# Editing a minibinder against a Paenibacillus FeS cluster biogenesis domain-containing protein

Target sequence: MKIQVTPLAEKRLKERLGSQPGTFKLFYDTVDCGCDGINVLLILDKPDTGDLHVDAGDLPVVVGNQHEIFYEEQLKLDADANTSTFKLSSDSQLYGQNILVRDTRGLQEFESAPASACEVRTRS

Starting binder sequence: SFRRKLRRIRRAYRRMLRNYRRMRRVVIRKGRGRLSPGELADKLRYLFELHMRHFMRQVERILN

The predicted pose of the binder on its target:
């Protein structure tokens, strides 16, 4: 499994990582909403047990053993120029367009702000 | 209004089904030659459960 990370996406992700050690995790989250889907990028202090390495160039990226089968072998990660969100896609389909990064380092106390970024879009 | 909430729920449900069907194609393609039919069915059931949980969270937010 390989993710081609665009230059802007790499820059933005390195900014979010900062100087503190961490690993990104591609995660299929059902508890917190990515408003257009359920894919999120977590930042962990270290990989969870059984996490699989993802080739993402210089970025440390993993995926859960149970979730790996959800993703194609060749993916692209773009950054949105105007927001703090990302787009994950393949040549054949879109996985998510408003993917959030959620930093969970220093652990679990970064209680989710489940209402903060996740609104159901209303259409009247 | 309650009618507007119902429309939002229906829209969320249709979106959930589309997203599940998209991901299901990936699971089926990658599972061929790797998984038994029973294992593949288990993975598809797990995938559906994840999408259903996400949908139910959206319903809760709409109704509140």
């Amino acid at each position: 499994m390989k993710i081609q990370v665009t230059p802007l996406a790499e820059k933005r992700l390195k900014e979010r990582l900062g100087s503190q050690p961490g690993t990104f995790k591609l995660f299929y989250d059902t508890v917190d909403c990515g408003c257009d889907g359920i894919n999120v990028l977590l930042i962990l202090d270290k990989p969870d047990t059984g996490d699989l390495h993802v080739d993402a160039g210089d970025l440390p990226v993993v995926v859960g053993n149970q979730h790996e089968i959800f993703y194609e072998e060749q993916l692209k990660l773009d950054a949105d120029a105007n927001t703090s969100t990302f787009k994950l896609s393949s040549d054949s389909q879109l996985y998510g367009q408003n993917i959030l990064v959620r930093d969970t380092r220093g652990l679990q106390e970064f209680e989710s702000a489940p209402a903060s970024a996740c609104e159901v879009r209303t259409r009247s | 209004s309650f009618r507007r909430k119902l429309r939002r729920i229906r829209r969320a449900y249709r979106r959930m089904l589309r997203n599940y069907r998209r991901m299901r194609r990936v699971v089926i393609r990658k599972g061929r030659g790797r998984l038994s039919p029973g294992e593949l069915a288990d993975k598809l059931r797990y995938l559906f459960e994840l999408h259903m949980r996400h949908f139910m969270r959206q319903v809760e937010r709409i109704l509140n």

All structures and binding outcomes here were computed, and none rests on a measured affinity.

## The binder's two helices

The first variant made the binder edits Y46K+H51D+I62L. On helix 2, Y46 had hydrogen-bonded to target Q66 and H67, and H51 to target Y28; I62 had no steady partner. With these edits, predicted binding weakened sharply. No reliable pose emerged, possibly because charges replaced rings that had rested on target F70, Y28 and I38.

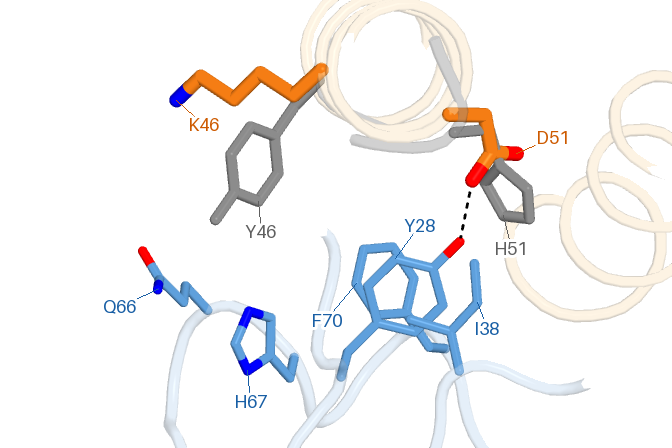
H51D and Y46K near target Y28, H67 and F70, with old side chains gray, new ones orange and target residues blue. The close-ups each come from a single predicted structure, whose polar contacts are dashed; only those that persist from model to model count as bonds in the text.

In N19W+H51F+R53W, N19 had been free, H51 had touched target Y28 and I38, and R53 target T30. Per the predictions, the edits appeared to compromise binding. The tryptophans reached target Y28, T30 and C118, but F51 lost contact, suggesting that added bulk could not replace the histidine's fit.

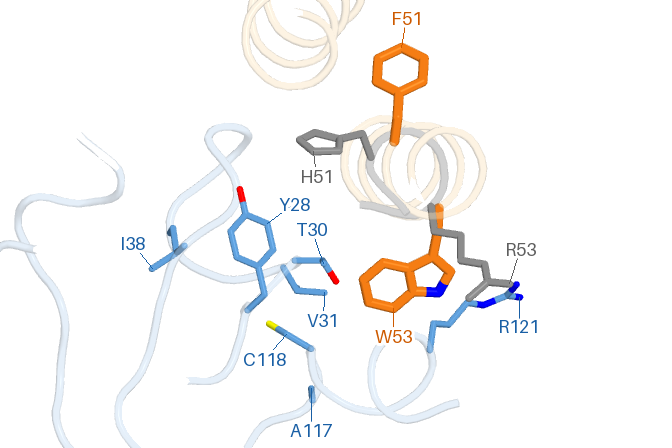
R53W and H51F near target Y28, T30, I38 and C118.

R8N+K30R changed helix 1, where R8 was free and K30 bonded to the target's E68 and Y71 backbone and its E68 and E73 carboxylates. The variant was a predicted regression from the baseline. R30 lost the target E68 backbone bond and E73 salt bridge, so positive charge alone seemed insufficient.

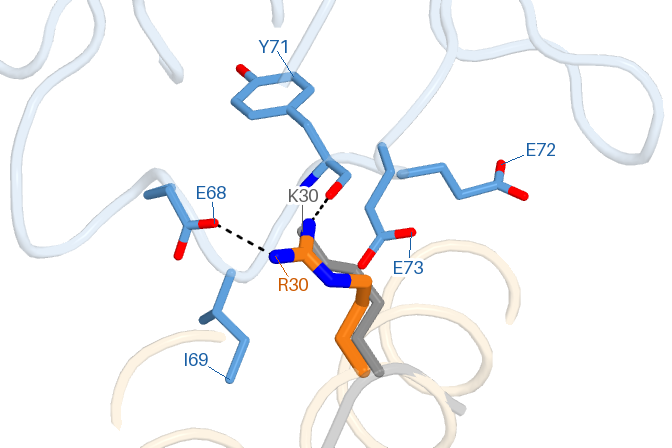
K30R near target E68, Y71 and E73.

R29E+R61M replaced one arginine paired with target E72 and another lying against target C33. With these edits, modelled binding held steady, and the baseline stayed. Neither new residue kept a contact, suggesting that both original interactions were dispensable.

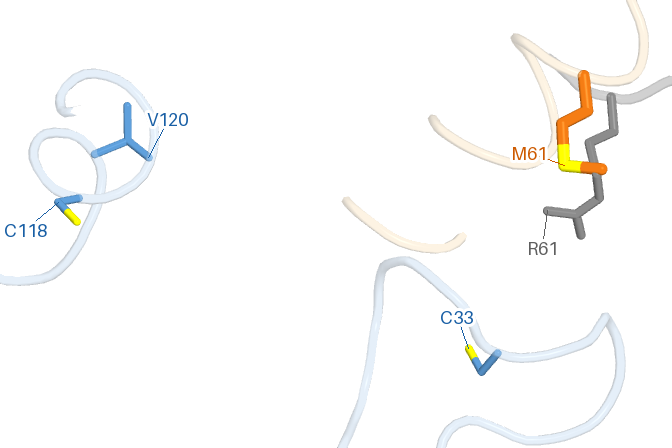
R61M near target C33, C118 and V120.

Before R8H+R22H+R57A, R8 had no partner, R22 lay against target Q93, and R57 grazed target T30 and V31. In the calculations, the edits appeared to impair binding. H22 gained a hydrogen bond to target Q93, while H8 and A57 made no steady contact. These changes did not clearly explain the decline.

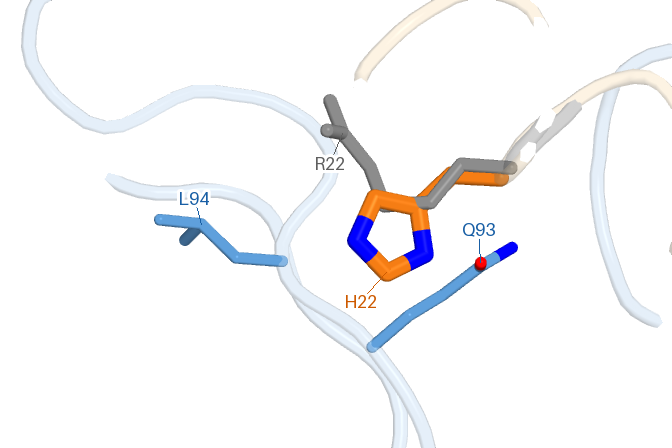
R22H near target Q93 and L94.

## Around target Y28 and the E68–E73 stretch

In N19D+M23Q+R57N, M23 had nestled against target Y28, F70 and Y95, N19 was free, and R57 skimmed target T30 and V31. The variant was a predicted improvement and became the baseline. Q23 hydrogen-bonded to target Y28 in place of binder H51, N57 bonded to the target T30 backbone, and D19 stayed free. Binder R15 also reached the target D36 backbone. Well-placed polar groups probably helped, though no edit was isolated.

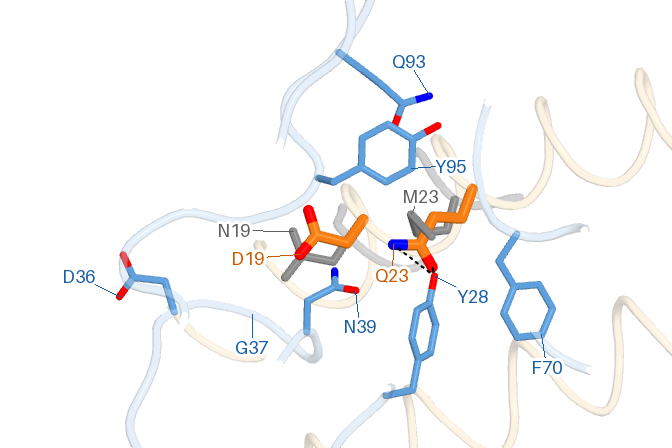
M23Q and N19D near target Y28, D36, F70 and Y95.

K30L+L47W altered the lysine bonded to target E68 and Y71 and a leucine resting on target F70. With this pair, expected binding fell steeply, and the binder could not be placed reliably. Leucine cannot supply lysine's polar bonds, and tryptophan may have crowded the interface.

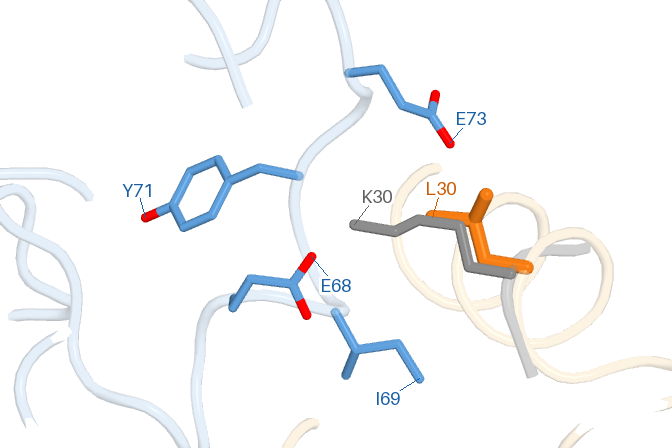
K30L, overlaid on the earlier pose, near target E68, I69, Y71 and E73.

L17S+Q23M+R61K changed the free L17, the Q23 bonded to target Y28, and an R61 brushing target D32 to G34. Per the predictions, the edits appeared to compromise binding. M23 regained its aromatic neighbors, but binder H51 left target I38 and binder R15 lost its bond to target D36. Hydrophobic packing at position 23 seemed a poor substitute for glutamine's hydrogen bond.

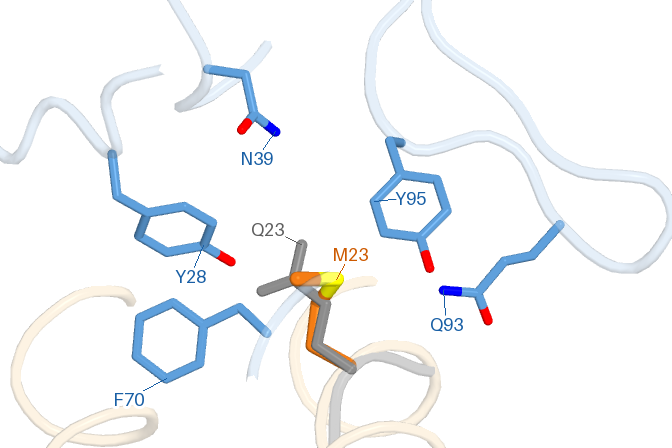
Q23M near target Y28, F70 and Y95.

Before Q23V+V26F+L50V, Q23 bonded to target Y28, V26 touched target Y71 and E72, and L50 lay among target Y28, T30, H67 and F70. The variant was a large predicted regression. The pose shifted: F26 added target F70, V23 made only glancing contacts, and V50 moved to target D29 and I38. Redistributing bulk probably spoiled the fit.

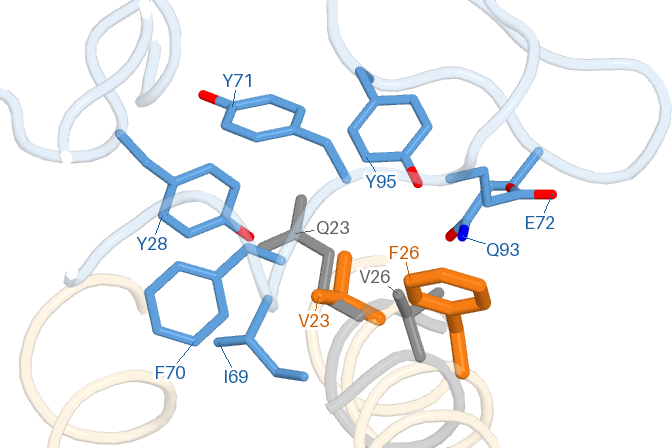
V26F and Q23V near target Y28, F70, Y71 and E72.

V26L+R29M+K30M changed the valine beside target Y71 and E72 and the basic residues paired with target E73 and E68. With these edits, predicted binding weakened greatly. No dependable pose remained, plausibly because methionines could neither complement this acidic stretch nor donate hydrogen bonds to its backbone.

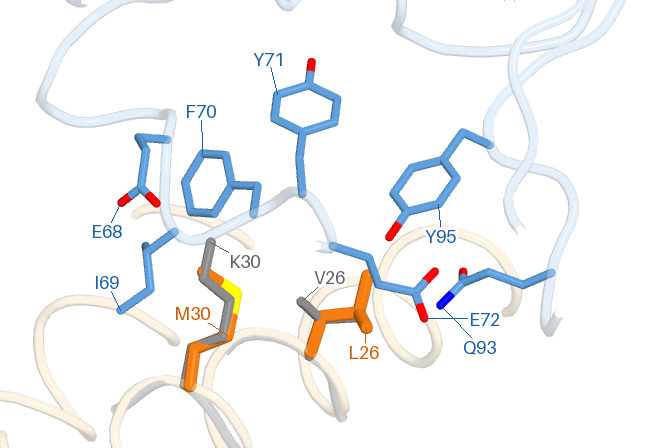
V26L and K30M, overlaid on the earlier pose, near target E68, Y71 and E72.

In V26A+R53E, V26 had touched target Y71 and E72, and R53 target T30. In the calculations, the pair appeared to boost binding, and it was carried forward. A26 still touched target E72 and E53 target T30, while binder K30 regained its salt bridge to target E73. A smaller side chain or less repulsion within the arginine-rich binder may have helped.

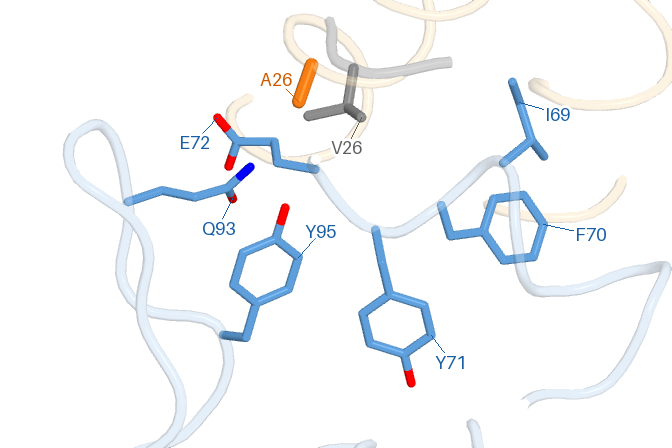
V26A near target F70, Y71 and E72.

Q23M+R61K replaced the glutamine bonded to target Y28 and an arginine now salt-bridged to target D32. The variant was a large predicted step back from the baseline. M23 again met target Y28, F70 and Y95, while K61 only grazed the target D32 loop. Either lost polar interaction could have been responsible.

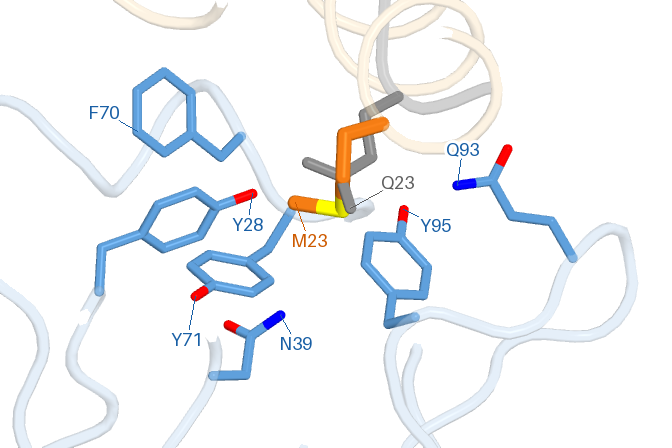
Q23M near target Y28, F70, Q93 and Y95.

## The target's T30–I38 loop and Q66–F70 segment

Before H51N+N57R, H51 rested on target I38 and N57 bonded to the target T30 backbone. With these edits, modelled binding dropped sharply. N51 scarcely reached target I38, and R57 lay against target V31 without the backbone bond. Both positions apparently depended on side-chain length and shape.

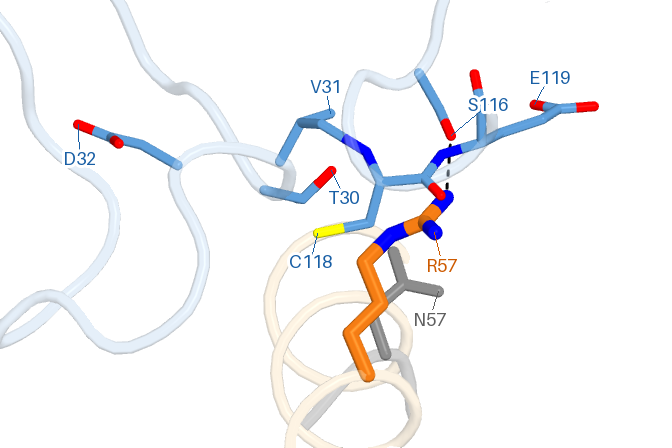
N57R near target T30, V31 and D32.

V27L+L47E changed a valine against target I69 and F70 and a leucine against target Y28 and F70. Per the predictions, the pair appeared to compromise binding severely. No trustworthy pose emerged. Burying a carboxylate beside aromatic rings was a likely cost, although the larger L27 may also have interfered.

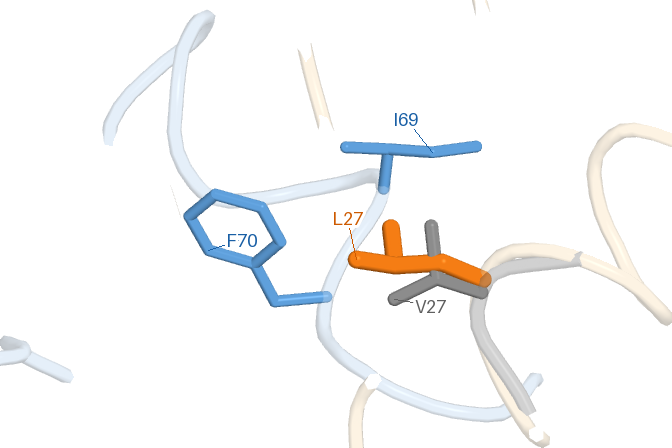
V27L, overlaid on the earlier pose, near target I69 and F70.

In K43M+L47V, K43 had bonded to the target Q66 backbone and touched target I69, while L47 covered target Y28 and F70. The variant was a major predicted regression, without a credible pose. Methionine lacks lysine's hydrogen-bond donor, and valine may have been too short to reach the rings.

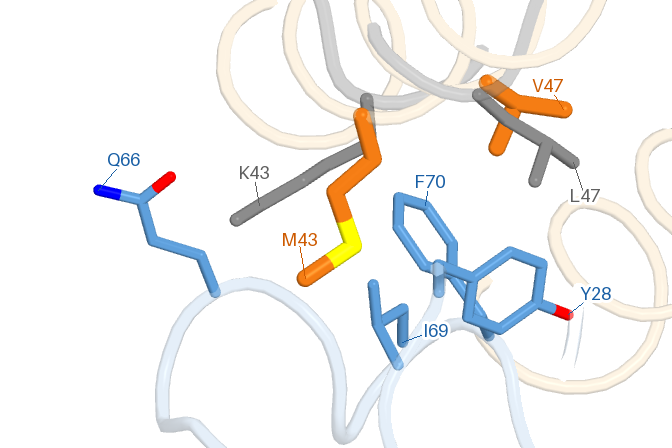
K43M and L47V, overlaid on the earlier pose, near target Y28, Q66, I69 and F70.

Before R22G+A26V+K43R, R22 grazed target Q93, A26 touched target E72, and K43 bonded to the target Q66 backbone. With these edits, predicted binding improved, giving a new baseline. The backbones of binder G22 and Q23 hydrogen-bonded to target Q93, V26 kept target E72, and R43 lay against target Q66 without the bond. Removing the side chain at position 22 may have let helix 1 approach the target strand.

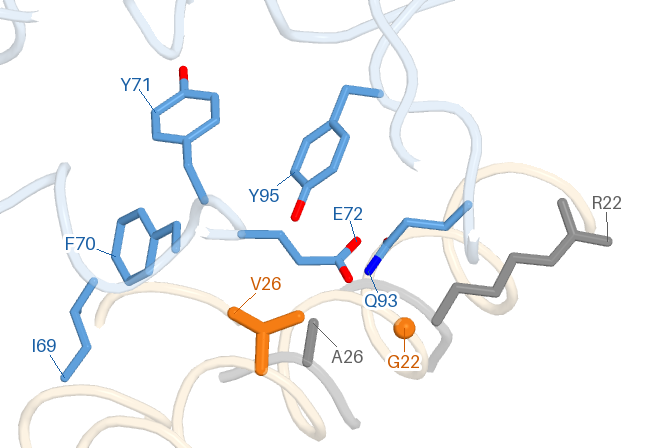
A26V and R22G near target E72, Q93 and Y95.

In L50S+H54Q+R61E, L50 had touched target Y28, T30 and F70, H54 had bonded to the target G37 backbone, and R61 had met target D32. In the calculations, the edits appeared to weaken binding greatly. S50 lost target F70, Q54 stayed against target G37 and I38 without the bond, and E61 lost contact. Reduced packing and repulsion from target D32 were plausible causes.

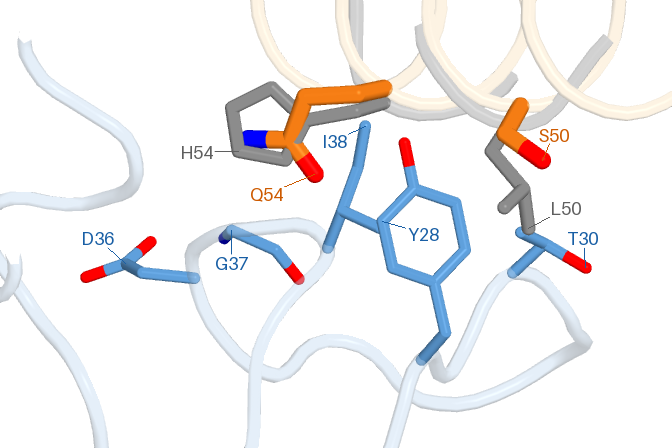
H54Q and L50S near target Y28, T30, G37 and I38, with the old binder overlaid on the new pose.

## The whole interface

The best design carried N19D+R22G+M23Q+K43R+R53E+R57N, with position 26 restored to valine. It was predicted to bind far better than the start, through a confidently modelled interface.

Final binder sequence: SFRRKLRRIRRAYRRMLRDYRGQRRVVIRKGRGRLSPGELADRLRYLFELHMEHFMNQVERILN

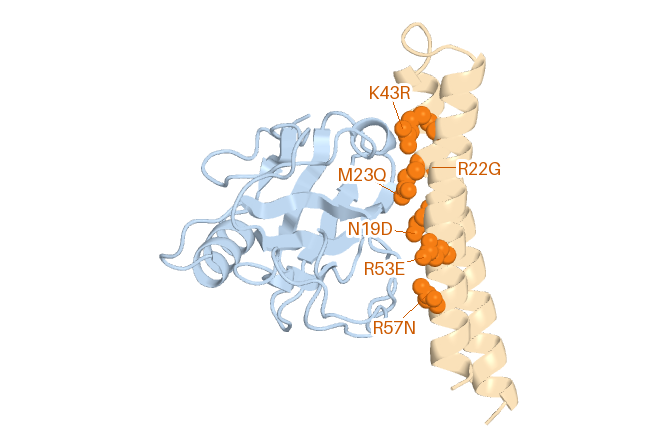
The final complex, with the target pale blue, the binder pale orange and side chains that differ from the start as orange spheres.

The predictions favored a binder with a hydrophobic center of V27, Y46, L47 and L50 around target F70, surrounded by well-placed polar groups. On helix 1, these were glutamine at 23 for target Y28 and lysine at 30 for target E68 and the nearby backbone. Glycine at 22 and alanine or valine at 26 also suited this face. On helix 2, histidines at 51 and 54 and asparagine at 57 fitted the target's T30–I38 loop, and either lysine or arginine served at 43.

Because edits came in groups, these preferences remained inferences. The predictions disfavored variants that replaced binder K30 or H51, changed the size or polarity of L47 or L50, enlarged position 26 beyond valine, or made position 23 hydrophobic.